Side-chain substitutions in a minibinder against TNF ligand superfamily member 10

Target, tumor necrosis factor ligand superfamily member 10 from a jawed vertebrate: MTQSPSAHLTIRSPAPHDPALFRFHQSCRHLLHWDVGSGFSHIHNMTMRHGKLQASQPGRYYIYSQTYFRYQQQQHSDEGPGSERQLVQCVHKKTSYASPTLLMKAVGTKCWAAEAEYGLNSLYQGGLFELKAGDEIFVTVSDPDVIDTNGDSSYFGSFRLDL

Starting binder, 71 residues: GEMSFISTVNAIQISKDELELRVNIEFLIDGKVVGKKTVKIKVPASISFEEIDEIKNKEIDKFFEELLKEH

Here is the predicted structure of the unmutated complex.
């Protein structure tokens, strides 16, 4: 019996900026790349290419990602938060030649721990979406440089439901 | 129908040795929020990332248990 399509991929460290990509969404413009070969990663009946996970079979897929942001404390008054203090994770779908569709968007606000060396935010999203054969899914973020790339804290995955 | 949920955790300093975790959970059907919860939990500033994830997952479980009881 053939196993259902599935993938769970941890973040690649360090990820270079991909200059070939145009803007996907103004608040989350940076495509993330994922490690296929690490011991925490697996992939079956799906293909990872250029940061995009492709479904070879149609169906209803659970699609999820967690990005774990860890950033150095910056000097800010309690009265001076700004819009640059938002962290954004977006998950997209691209069908053939169409422009990508935004599937999910999570927003977190950076917060400063006065006595800690680092601040942190964890953004997780997951949902059920229909994919056609050949559809690609991928993750973009606002701030790739502050993602914790050690261990298995940040990941991207999907599996087809066997209904 | 398309279903999704979002869970985020922010750590906010409330004293020298204490953080407040703000766990935000939203459940969506066809892009529309149908359930939403924010939980504030005081923790030691020395808390590990693994412990924060455990707290998040516990609150997600509670959220869906409560949501299912509304039927």
């Amino acid at each position: 019996m053939t196993q259902s399509p599935s993938a769970h991929l941890t973040i690649r460290s360090p990820a270079p900026h991909d200059p070939a990509l145009f803007r996907f969404h103004q608040s989350c413009r940076h495509l993330l790349h994922w490690d296929v070969g690490s011991g925490f990663s697996h992939i079956h009946n799906m293909t990872m290419r250029h940061g995009k996970l492709q479904a070879s079979q149609p169906g209803r897929y659970y699609i999820y990602s967690q990005t774990y942001f860890r950033y150095q404390q910056q000097q800010h008054s309690d009265e001076g938060p700004g819009s640059e203090r938002q962290l954004v994770q977006c998950v997209h779908k691209k069908t053939s030649y169409a422009s990508p569709t935004l599937l999910m968007k999570a927003v977190g606000t950076k917060c400063w721990a006065a006595e800690a060396e680092y601040g942190l935010n964890s953004l997780y999203q997951g949902g059920l979406f229909e994919l056609k054969a050949g559809d690609e899914i991928f993750v973009t973020v606002s701030d790739p440089d502050v993602i914790d790339t050690n261990g298995d804290s940040s990941y991207f995955g999907s599996f087809r439901l066997d209904l | 129908g398309e279903m999704s949920f979002i869970s985020t955790v922010n750590a906010i300093q409330i004293s020298k040795d204490e953080l407040e975790l703000r766990v935000n959970i939203e459940f969506l059907i066809d892009g529309k929020v149908v359930g939403k919860k924010t939980v504030k939990i005081k923790v030691p500033a020395s808390i590990s990332f693994e412990e924060i994830d455990e707290i998040k997952n516990k609150e997600i479980d509670k959220f869906f248990e409560e949501l299912l009881k509304e039927h």

The binder's first strand pairs, backbone to backbone, with the target strand running from L120 to F129. Its side chains also reach target M104, A106 and C111, while a binder helix sets F49 against target Y68 and K56 against target Q66. Structures and outcomes alike come from computation, with nothing measured in a laboratory. Each mutant is built on the current lead, initially the starting design, and compared with it.

The first mutant combines M3→L and F5→Q. Binder M3 pairs through its backbone with target L128, while F5 pairs with G126 and rests on Y124. Predicted binding is sharply reduced. No reliable bound arrangement emerges, so the loss cannot be traced to either substitution.

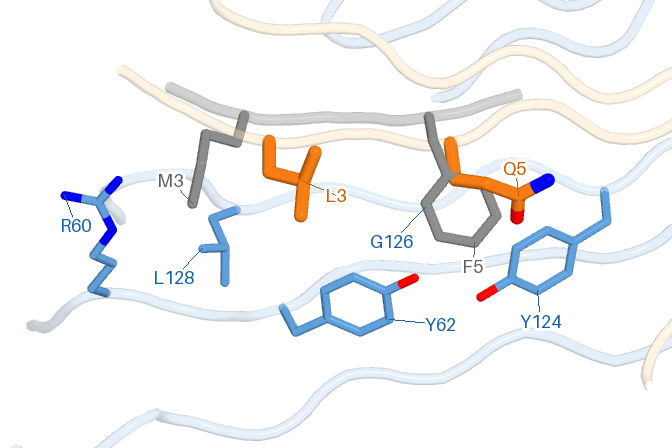
M3→L and F5→Q near target Y124, G126 and L128, with old side chains gray, new ones orange and target residues blue. The close-ups each come from a single predicted structure, whose polar contacts are dashed; the discussion ignores those that don't recur across predictions.

F5→T comes with I6→F, replacing an isoleucine that touches target A106 and Q125. The modelled interaction gets weaker. Binder T5 keeps the backbone bond to G126 but leaves Y124, and F6 touches only A106. K56 gains a hydrogen bond to target Y155, which may not make up for the reduced packing along the strand.

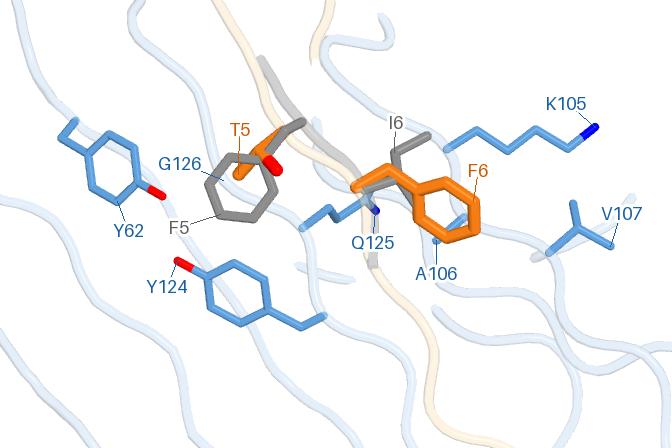
F5→T and I6→F with target A106, Y124, Q125 and G126.

M3→F and F5→Y alter the binder residues paired with target L128 and G126. The calculation disfavors this mutant. Both backbone pairings survive, and Y5 adds hydrogen bonds to target Y62 and Y124, so the contacts do not explain the decline.

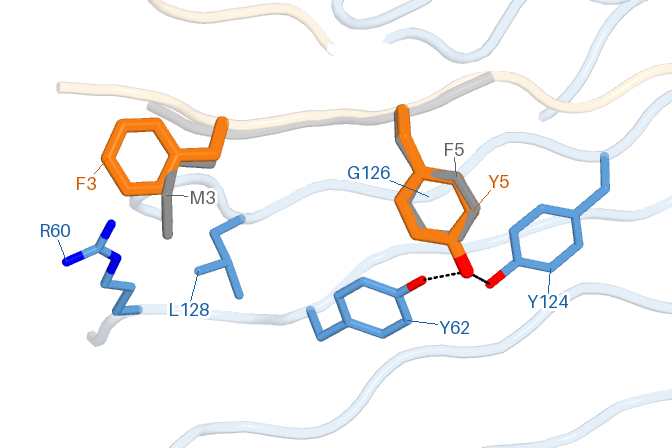
M3→F and F5→Y beside target Y62, Y124, G126 and L128.

Next are V9→N, where the binder backbone pairs with target S122, and L19→V, in a second strand with no lasting target contact. Predicted binding is reduced. N9 keeps the pairing and adds a hydrogen bond to S122, while V19 stays off the interface. Asparagine suits strands less well than valine, which may outweigh the extra bond.

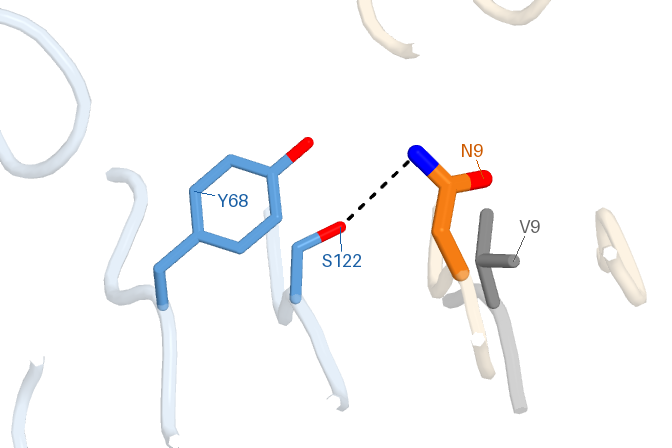
V9→N with target Y68 and S122.

S7→G and V9→A shrink the binder residues paired with target Y124 and S122. The combination is predicted to be harmful. Both pairings remain, and binder F5 gains contact with G126. Glycine's flexibility and the loss of valine's branched side chain plausibly make the strand less inclined to stay extended.

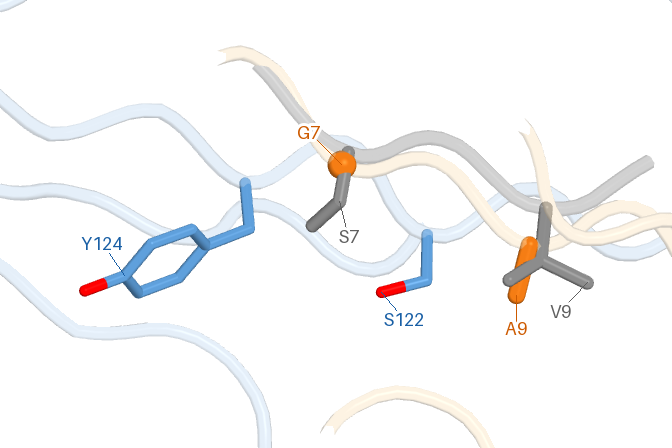
S7→G and V9→A opposite target S122 and Y124.

E2→R reverses the charge of a binder loop residue lying against target F129, and L19→N changes the second strand away from the interface. Predicted binding is improved, and this mutant becomes the current lead. R2 still lies against F129 and N19 makes no persistent target contact, leaving the gain unexplained.

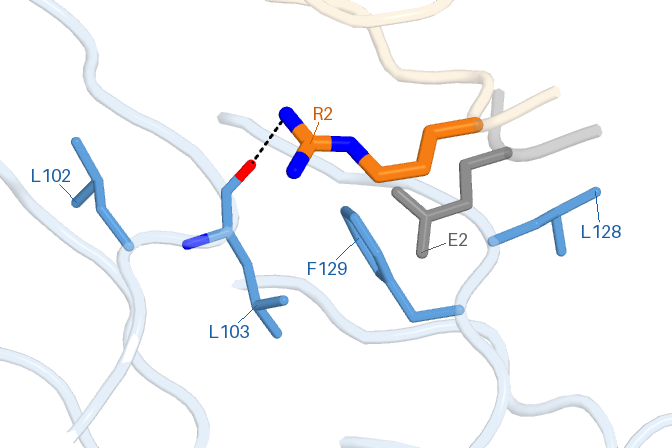
E2→R near target L103, L128 and F129.

The following mutant carries S4→D and F49→W. In the current lead, S4 touches target M104, and F49 sits among target Y68, L120, D148 and S153. The modelled interaction gets much weaker. D4 stays on M104, while W49 keeps Y68 and S153 but trades L120 and D148 for D152. Binder N10 also loses packing against target N121. A charge beside nonpolar M104, an oversized ring at 49, or both could be responsible.

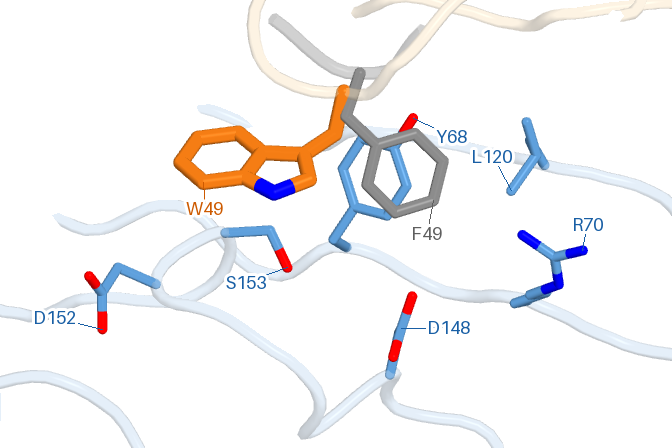
F49→W among target Y68, L120, D148, D152 and S153.

S4→I and F5→Q replace the binder residues resting on target M104 and Y124. The calculation favors the pair, and both are carried forward. I4 reaches F129 as well as M104, Q5 preserves the contacts of phenylalanine, and F49 gains a backbone hydrogen bond with target Y68. Isoleucine probably covers this nonpolar patch better than serine, though its effect is not isolated. The acceptance of Q5 here casts suspicion on M3→L in the first mutant.

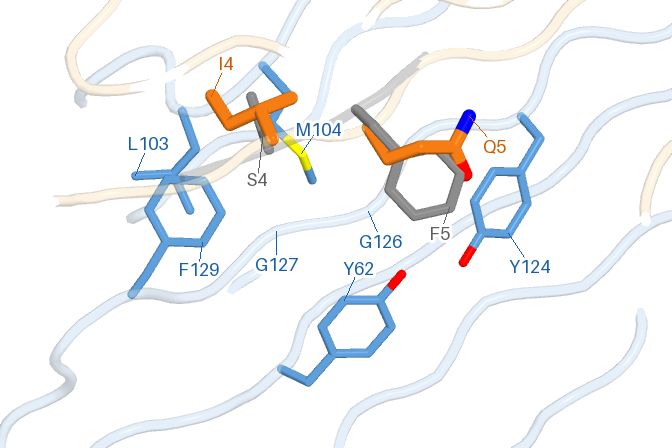
S4→I and F5→Q with target M104, Y124, G126 and F129.

I6→V shortens the binder side chain on target A106, and Q13→L replaces a residue that only grazes target A113 and A116. Predicted binding falls steeply. L13 settles against C111 and W112, and the strand slips in register: I4 takes over from M3 in pairing with L128, V6 pairs with G126, and I4 leaves M104 and F129. A nonpolar residue at 13 may draw the strand out of alignment.

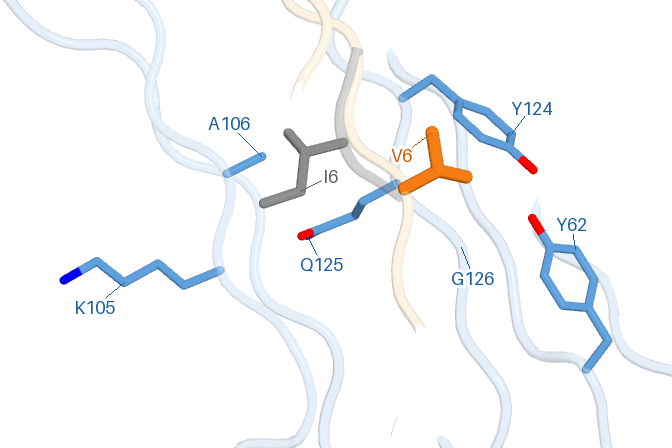
I6→V near target A106, Y124, Q125 and G126.

M3→W, at the pairing with target L128, is combined with Q13→V, at the fringe near A113 and A116. This is predicted to be very harmful. W3 hardly reaches L128, V13 meets C111, W112 and A113, and the strand slips as before, pulling I4 off M104 and F129. Both displaced mutants have a nonpolar residue at 13, which strengthens that explanation without proving it.

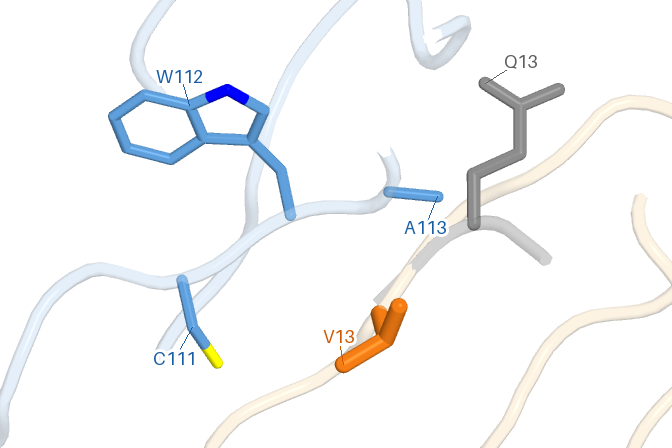
Q13→V with target C111, W112 and A113, the old binder laid onto the new pose.

Q5→Y changes the binder residue on target Y124, and N10→E replaces an asparagine that hydrogen-bonds to N121 and the backbone of C111 and L120. The modelled interaction weakens. Y5 keeps the contacts of glutamine, but E10 retains only its packing against C111. Binder I6 also leaves A106, and F49 loses its bond to Y68. Glutamate is longer and lacks the amide's hydrogen-bond donor, a likely reason the network at 10 disappears.

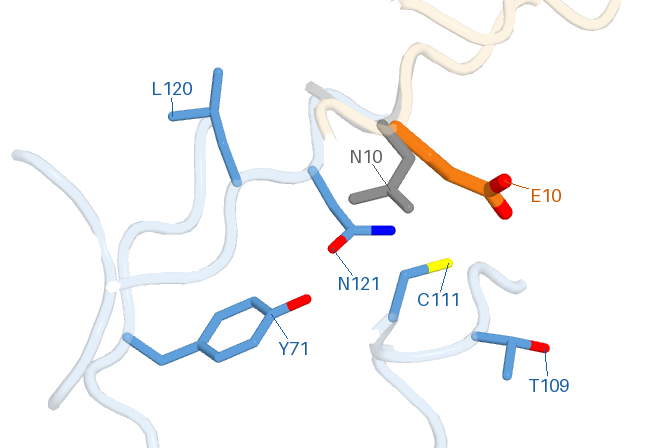
N10→E beside target C111, L120 and N121.

I4→S and Q5→H alter the binder residues covering target M104, F129 and Y124. The calculation strongly disfavors them. H5 keeps the contacts of Q5, whereas S4 no longer reaches F129. In the helix, D53 loses contact with target Y68 and F49 loses its hydrogen bond there. The result is consistent with a need for nonpolar bulk at 4, although histidine may contribute.

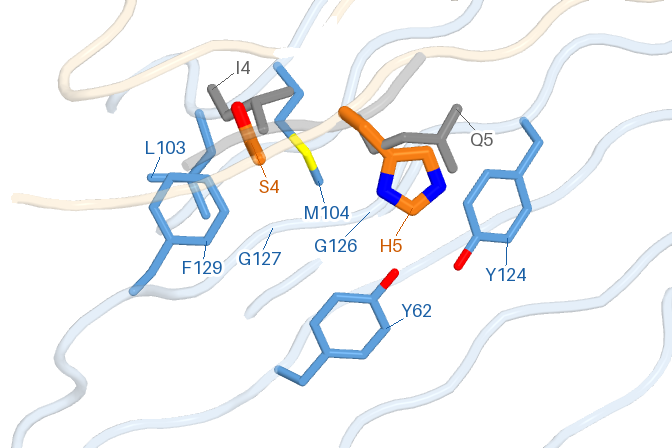
I4→S and Q5→H with target M104, Y124, G126 and F129.

M3→Y and K56→Y place tyrosines at the binder residues bonded to target L128 and Q66. Predicted binding drops greatly, and the model finds no dependable placement for the binder. Either ring could be at fault, though every mutant replacing M3 has fared worse than its parent.

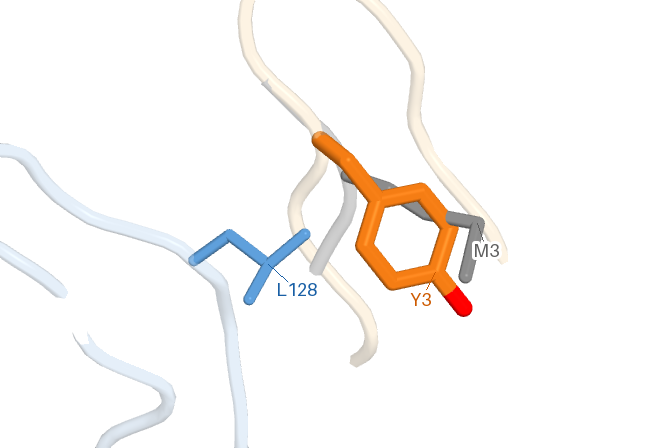
M3→Y next to target L128.

I4→Y alone replaces the binder side chain spanning target M104 and F129. The modelled interaction becomes far weaker, with no trustworthy complex to inspect. This loss belongs to position 4 and suggests that the patch cannot accommodate a long, rigid ring with a polar tip.

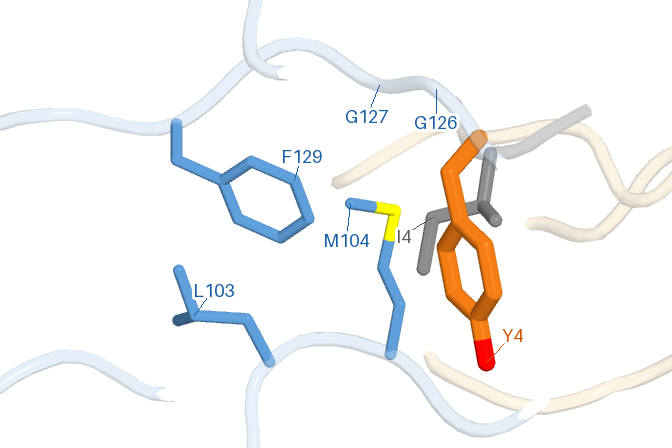
I4→Y near target L103, M104 and F129.

I4→P changes the same contact with M104 and F129, while K56→H replaces the lysine bonded to target Q66. The pair is predicted to be severely harmful, and the binder's position is again uncertain. Proline lacks a backbone NH and tends to disrupt strands, and histidine may be too short to reach Q66.

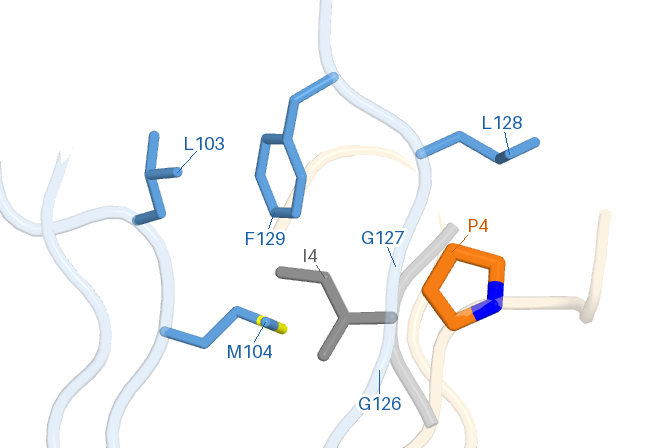
I4→P near target M104, G127 and F129, the variant laid onto the earlier design's pose.

F49→H alone changes the binder ring among target Y68, L120, D148 and S153. It is predicted to be helpful and joins the current lead. H49 retains all these contacts, including the backbone bond with Y68, and adds a hydrogen bond to S153. A compact polar ring appears to suit this partly polar site, in keeping with the poor showing of the tryptophan mutant.

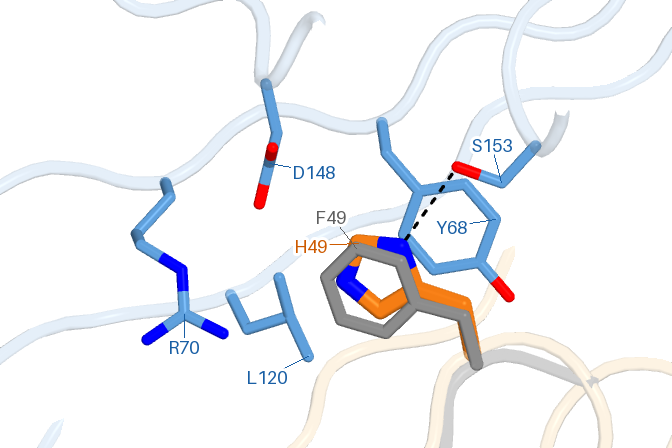
F49→H among target Y68, L120, D148 and S153.

S7→F enlarges the binder residue paired with target Y124, and K56→N shortens the one bonded to target Q66. Predicted binding is greatly reduced. F7 leans on Y124 while Q5 leaves it and bonds to target Y62, and N56 loses Q66. Binder I6 also leaves A106, and N10 loses its bond to C111. Crowding at Y124 and insufficient reach at 56 are both plausible causes.

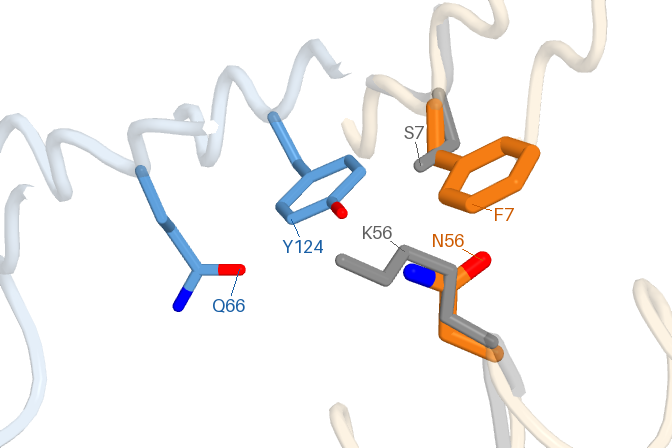
S7→F and K56→N with target Q66 and Y124.

R2→E restores the original binder residue against target F129, and Q5→M changes the one on Y124. Predicted binding is essentially unchanged, and the current lead is retained. E2 and M5 make the same contacts as their predecessors. Unless the effects cancel, neither a positive charge at 2 nor an amide at 5 is essential.

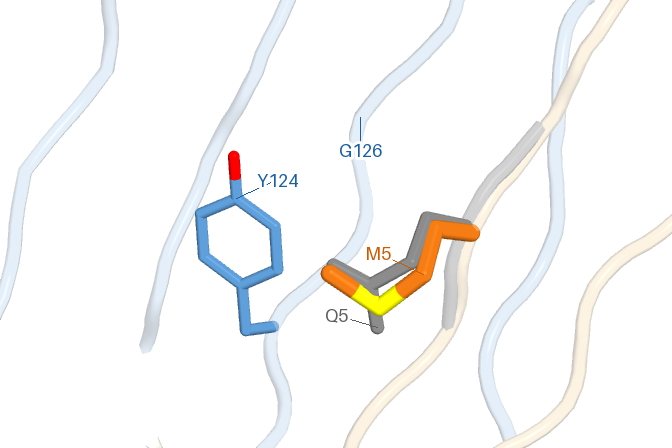
Q5→M beside target Y124 and G126.

The best design overall carries E2→R, S4→I, F5→Q, L19→N and F49→H. Its interface is modelled with confidence, and its predicted binding is far better than that of the starting design.

Final binder: GRMIQISTVNAIQISKDENELRVNIEFLIDGKVVGKKTVKIKVPASISHEEIDEIKNKEIDKFFEELLKEH

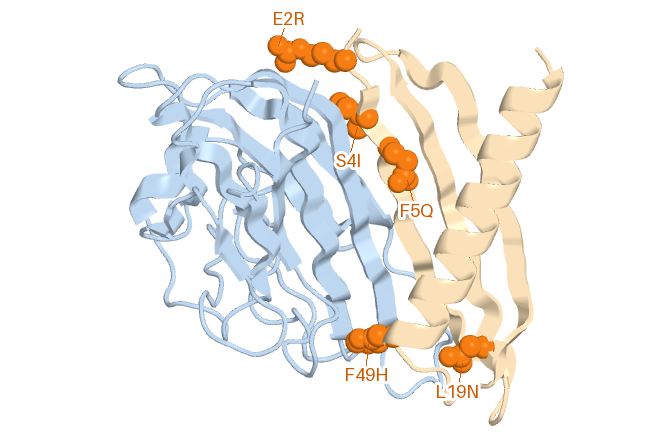
The final complex, with the target pale blue, the binder pale orange and side chains that differ from the start as orange spheres.

For this target, the predictions favor a binder strand held in register, with positions 3, 5, 7, 9 and 11 pairing with target L128, G126, Y124, S122 and L120. Position 4 does best with a medium-sized, branched nonpolar side chain, isoleucine, over target M104 and F129. Position 5 accepts glutamine or methionine against Y124, and position 10 appears to need asparagine's short amide for its bonds to target C111, L120 and N121. On the helix, the calculation favors histidine at 49 beside target S153, supported by D53 and K56 reaching target Y68 and Q66. M3, I6, S7 and V9 are best retained, although they were only changed in pairs.

The clearest substitution to avoid is tyrosine at 4. With less certainty, the predictions also disfavor proline, aspartate or serine at 4, tryptophan at 49, replacements for K56, and nonpolar residues at 13 that may shift the strand's register.